# Designing a minibinder for a Wzt C-terminal domain

The target is a Wzt C-terminal domain-containing protein from Taylorella equigenitalis.

Target sequence: MKVISQTLDLDISHHQIHIRCGEYNLKVNDWKKDEIEYGAIFTKNHVVFDPIVDGAFSALVNIMVKTNFTISDDSLRIIGFNFKKNGPMFISSVPEELPVDIDIKDGNFNVYFEICENVDVGEVYFNLTMVPNEFNDNFPIYLIDDDFGGKKNVKLPIREN

Starting binder: SVEKLKERLRKLFESFRDLFEEIGEEDLYEEYMSQVEDLESLDDIIEFIEEVEEEIEDFDINIELMLEIRLGYIKKLAKKAQ

All structures and outcomes here are computed predictions, and none has been confirmed by experiment.

## The binder's first helix and R70

Assume K4Y is introduced into the starting binder, our initial baseline. Is binding predicted to drop? Yes, it is. K4, early in the first helix, only grazes the target's V119, whereas tyrosine hydrogen-bonds to the target's E117 and rests against G122. Binder R8 and Y73 also gain hydrogen bonds, so the contacts do not explain the decline.

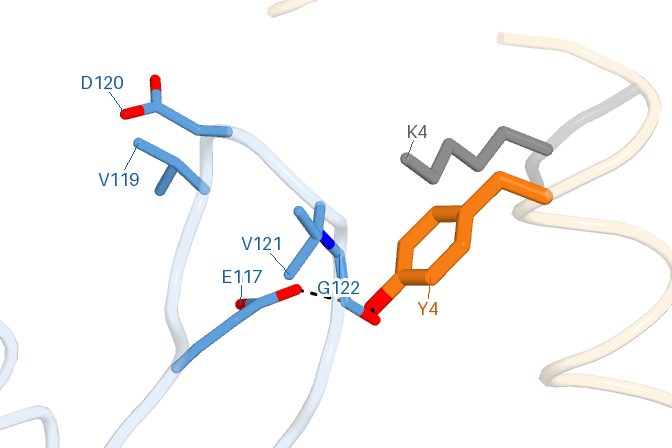
K4Y near the target's E117, V119 and G122, with the old side chain in gray, the new one in orange and target residues in blue. Throughout, dashed lines are the polar contacts of just the one model drawn; the discussion ignores those that don't recur across predictions.

Say we engineer L19Y and R70I into the baseline. Gain, loss or no real change in predicted binding? A large loss. L19, in the first helix, just brushes the target's H15. R70, in the fourth, forms a salt bridge with the target's D50, lies against I52 and hydrogen-bonds to its backbone. The variant has no reliable placement on the target. Isoleucine cannot supply arginine's polar bonds, a plausible cause, though the tyrosine may contribute.

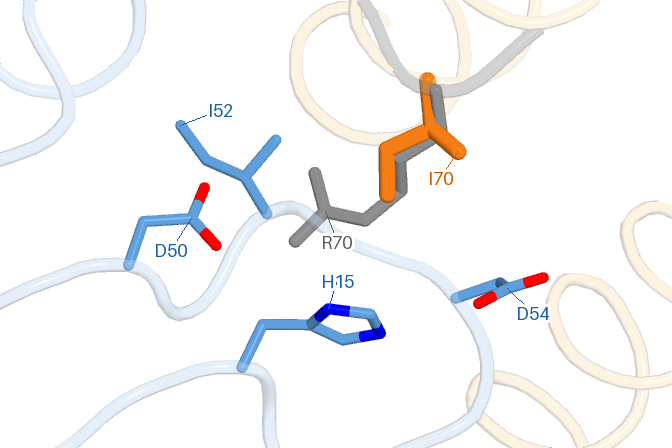
R70I beside the target's H15, D50, I52 and D54.

How do L19K and R70N together affect the predicted favourability of binding? It falls steeply, again with no dependable pose. Asparagine can form hydrogen bonds, but it is short and neutral, so it probably cannot replace arginine's reach to the target's D50. The new charge at binder position 19 could also matter.

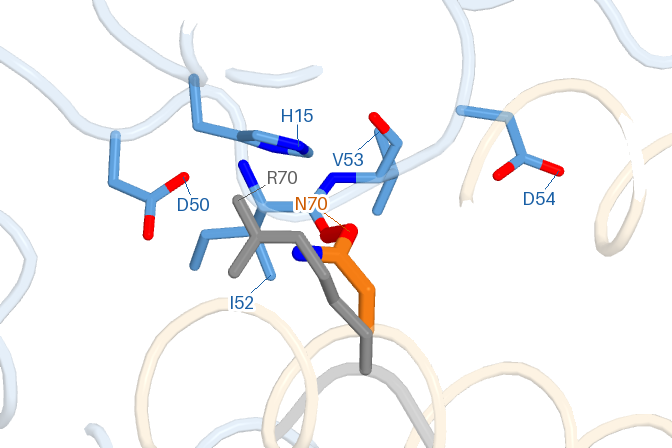
R70N with the target's H15, D50, I52 and D54.

## The middle of the fourth helix

Which better describes the L12Q, I69V variant: a stronger predicted binder than the baseline, or a weaker one? Neither, as it comes out about level. In the first helix, L12 hardly reaches the target's D54, while glutamine hydrogen-bonds to the backbone of target I52. In the fourth, valine keeps isoleucine's contact with the target's F148. Binder M66 gains contact with target I36 as binder N62 loses it. The smaller branched side chain seems tolerated, at least alongside Q12. The starting design remains the baseline.

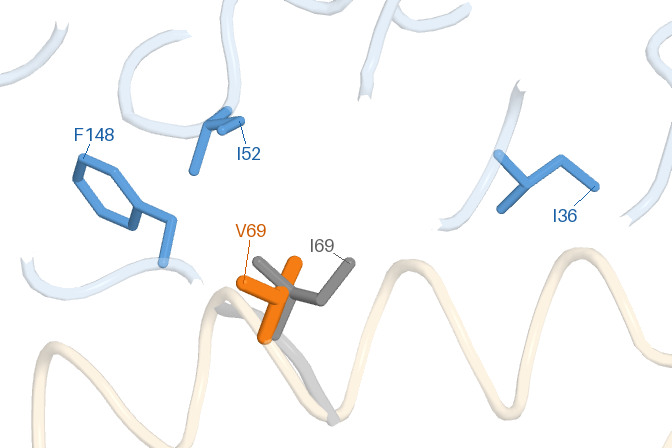
I69V among the target's I36, I52 and F148.

How would Y73K change the modelled interaction? It would weaken it greatly. The binder's Y73 lies against D147 and F148 in a target loop, and with lysine no trustworthy pose emerges. A positive charge might seem to suit D147, but this lone substitution suggests that the broad aromatic surface matters more.

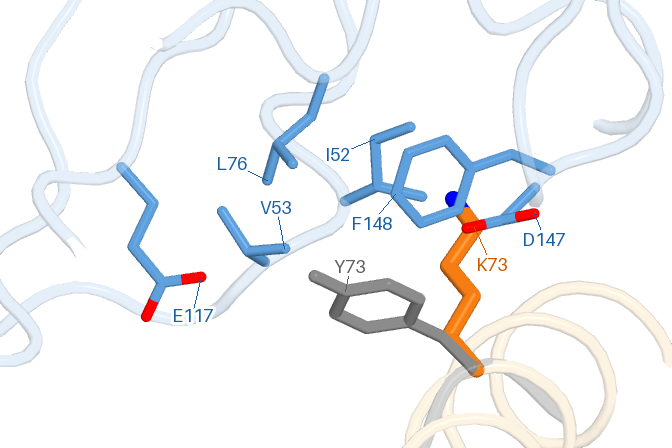
Y73K laid onto the baseline's pose, near the target's I52, V53, D147 and F148.

Assume M66Y and I69V are introduced together. Is binding predicted to drop? Yes, sharply. In the baseline, M66 touches the target's H15 and I69 touches its F148, but the variant cannot be placed with confidence. Since valine is tolerated alongside L12Q, suspicion falls on the tyrosine, whose bulk or hydroxyl may fit poorly, though it is not tested alone.

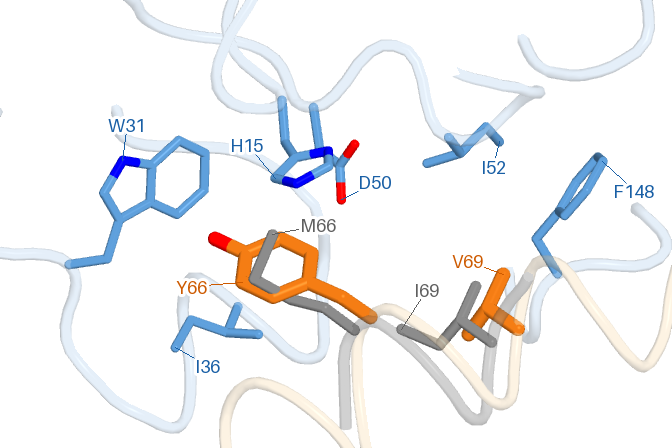
M66Y and I69V with the target's H15, W31, I36, D50, I52 and F148.

Say we build in M66Q and R70H. Does predicted binding gain, lose or hold steady? It loses heavily, and the pose becomes uncertain. Glutamine puts a polar amide where methionine meets the target's H15. Histidine, shorter than arginine and mostly neutral, is an unlikely salt-bridge partner for the target's D50. Either substitution could be responsible.

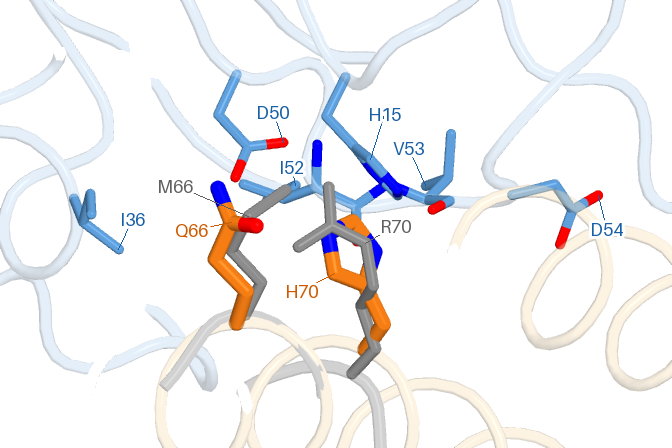
M66Q and R70H near the target's H15, I36, D50 and I52.

What happens to the predicted favourability of binding with M66F and K80R? It goes up. Where methionine meets only the target's H15, phenylalanine also reaches W31, I36 and D50. Near the end of the same helix, K80 has no lasting contact, but arginine forms a salt bridge with the target's D147. Binder I69 gains contact with target I36, although binder S15 and R70 lose hydrogen bonds and N62 loses its packing.

Fuller packing and the new charge pair may both help. The contrast with the M66Y variant hints that the site prefers a ring without a hydroxyl, but the accompanying substitutions differ. M66F and K80R both enter the baseline.

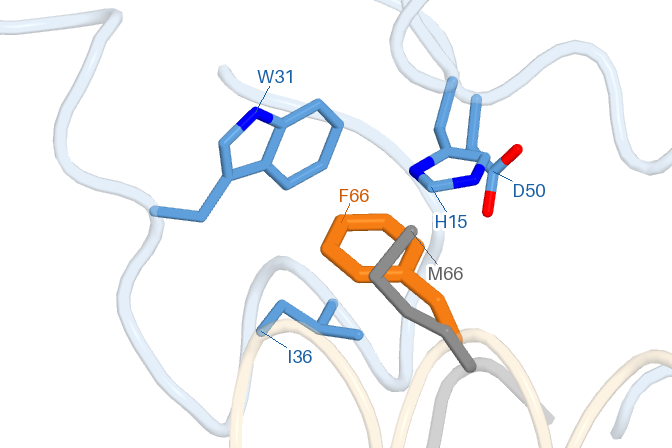
M66F among the target's H15, W31, I36 and D50.

## Charged positions along the fourth helix

Is the R70E, K76H variant predicted to be a stronger binder than this baseline, or a weaker one? A weaker one. Binder R70 pairs with the target's D50, and binder K76 lies against the target's D147 and hydrogen-bonds to its backbone. The variant docks differently, with E70 hydrogen-bonding to the target's H14 and H76 resting on W31 and I36. Removing positive charges that face aspartates, and making one of them negative, probably disfavours the original arrangement.

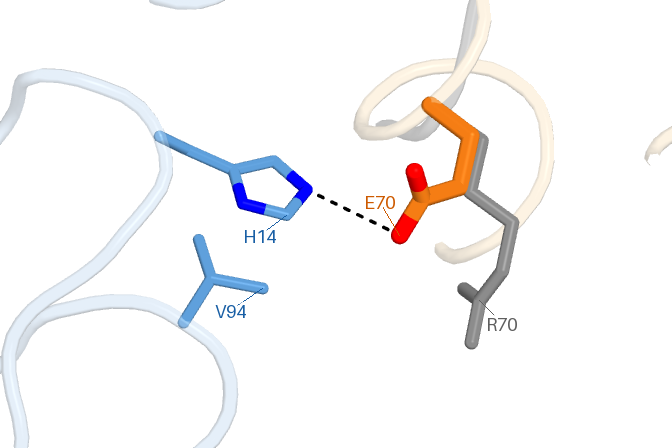
R70E with the target's H14 and V94, the old binder laid onto the new pose.

How would E68R alter the modelled interaction? It would strengthen it. Neither glutamate nor arginine at this fourth-helix position holds a contact with the target, so the effect appears indirect. Binder N62 gains a hydrogen bond to the backbone of target W31 and touches I36 again, and binder I69 reaches target I52, while binder L12 leaves target D54. Reversing the charge may suit the target's acidic surface or subtly reposition the helix. E68R is carried forward.

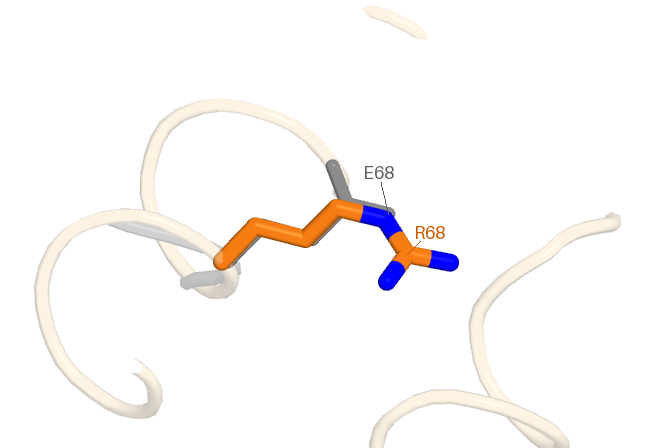
E68R, with no target residue close enough to be drawn.

Assume I45V and K76Y are added next. Is binding predicted to fall? Yes, by a wide margin. Position 45, in the binder's third helix, makes no persistent target contact with either residue. Tyrosine at 76 gives up lysine's hold on the target's D147, instead meeting the target's L76 and F148 and hydrogen-bonding to E117. The binder shifts, and its R8 loses a salt bridge to E117, N62 its bond to target W31, and L65 its contact with target K33. The new contacts apparently cannot compensate, though an internal effect of I45V remains possible.

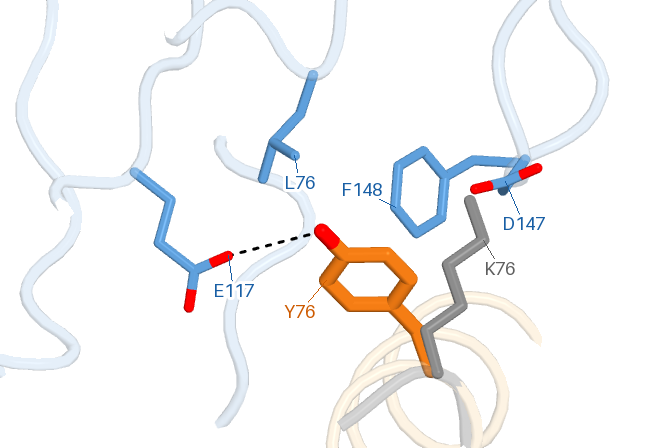
K76Y near the target's L76, E117, D147 and F148, the old binder laid onto the new pose.

Say we pair K76Y with R8H instead. Gain, loss or no real change in predicted binding? A large loss. In the first helix, histidine trades arginine's salt bridge with the target's E117 for a hydrogen bond and packing with D54. Y76 again leaves D147 for the target's L76 and F148. Binder R80 picks up E117, but N62, L65 and F66 all lose contacts. Both K76Y variants loosen the region around target W31 and K33, which implicates the tyrosine without isolating it.

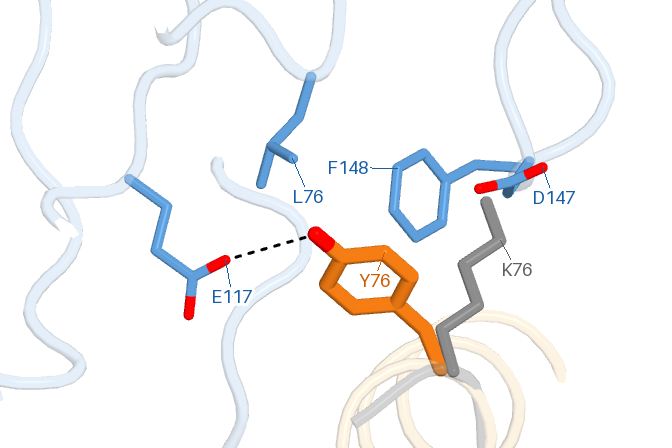
K76Y from the variant with R8H, beside the target's L76, E117, D147 and F148, the old binder laid onto the new pose.

## Where the binder meets E117 and I52

How is the computed favourability of binding affected by R8W and I69Y? It goes down markedly, and no convincing pose remains. Tryptophan cannot reproduce R8's salt bridge with the target's E117. Binder I69 now nestles among the target's I36, I52 and F148, a nonpolar site that tyrosine may overfill. The two effects cannot be separated.

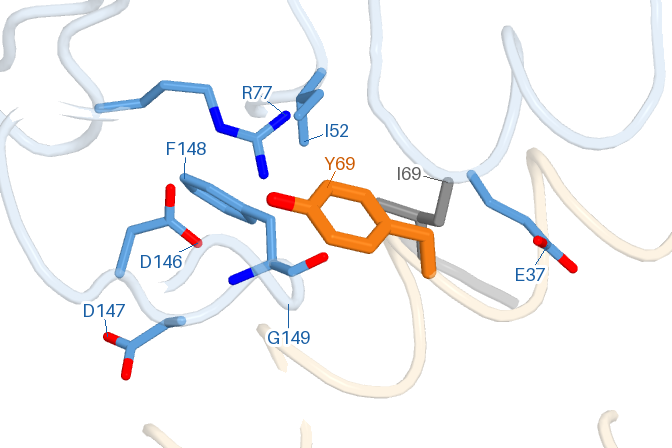
I69Y laid onto the baseline's pose, near the target's E37, I52, D147 and F148.

Would L19H with R70L give a stronger predicted binder, or a weaker one? A much weaker one, without a well-defined placement. In this baseline, L19 and R70 both touch the target's H15, and R70 bonds to D50 and the backbone of I52. Leucine might preserve some packing but offers neither bond. The result fits a need for arginine at 70, although L19H also changes a contact.

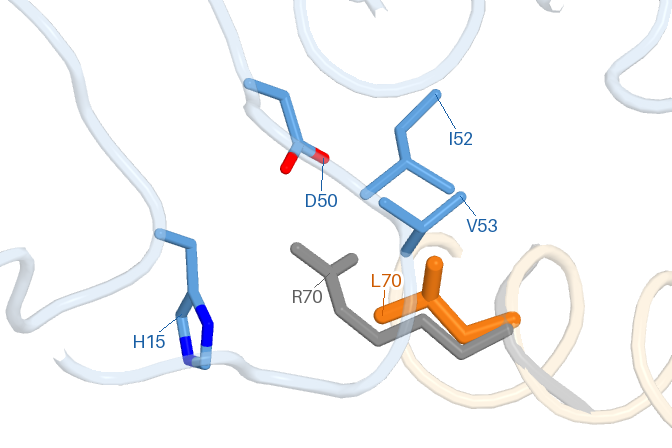
R70L laid onto the baseline's pose, beside the target's H15, D50, I52 and V53.

How would R8H alone change the modelled interaction? It would weaken it severely. Arginine's salt bridge with the target's E117 disappears, and histidine only skims D54 and E117. Farther away, binder I61, N62 and I69 lose contacts with target K33, W31 and I52, respectively. The charge pair seems to help seat the whole binder, so R8H may also account for some of the decline seen when it accompanies K76Y.

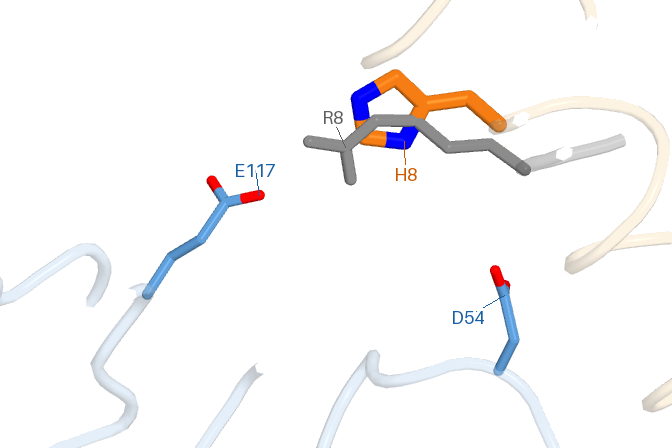
R8H beside the target's D54 and E117.

Assume R8K and E14L are introduced. Is binding predicted to drop? No, it is predicted to rise. Lysine preserves arginine's salt bridge with the target's E117. Position 14, also in the binder's first helix, has no regular target contact as glutamate or leucine. The contacts leave the gain unexplained, though shedding a negative charge or stabilising the helix might help. Both substitutions are kept, with neither credited alone.

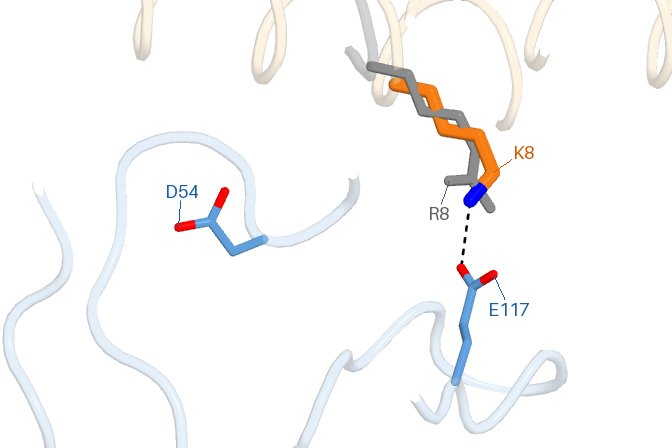
R8K beside the target's D54 and E117.

## What this target wants from a binder

The best design carries R8K, E14L, M66F, E68R and K80R. It has a confidently modelled interface and is predicted to bind far better than the starting design.

Final binder: SVEKLKEKLRKLFLSFRDLFEEIGEEDLYEEYMSQVEDLESLDDIIEFIEEVEEEIEDFDINIELFLRIRLGYIKKLAKRAQ

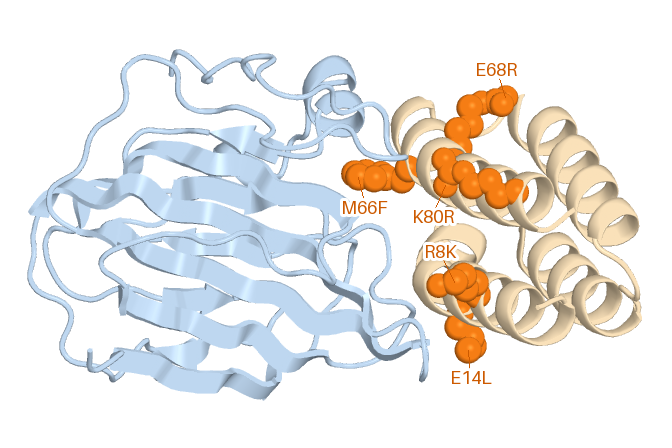
The final complex, with the target in pale blue, the binder in pale orange and side chains that differ from the start as orange spheres.

The predictions favour a nonpolar core on the binder's fourth helix. F66 lies against the target's W31, I36 and D50, a compact branched residue at 69 fits among I36, I52 and F148, and aromatic Y73 covers V53, D147 and F148. Beside this core, binder N62 bonds to the backbone of target W31 and binder L65 rests on target K33, while binder F16 meets target H15 from the first helix.

Around the core, the predictions favour long, positively charged side chains facing the target's acids: lysine or arginine at 8 for E117, arginine at 70 for D50, and K76 and R80 for D147. Every variant replacing R70 or K76 fares worse, though always with a second substitution. Removing negative charge outside the contact surface, at 68 and possibly 14, also appears helpful.

The predictions argue most directly against lysine at 73, histidine at 8 and tyrosine at 4. Paired substitutions also caution against tyrosine at 66, 69 or 76 and glutamine at 66. New contacts alone do not ensure better predicted binding, especially when they displace the charge pairs that appear to hold the binder in place.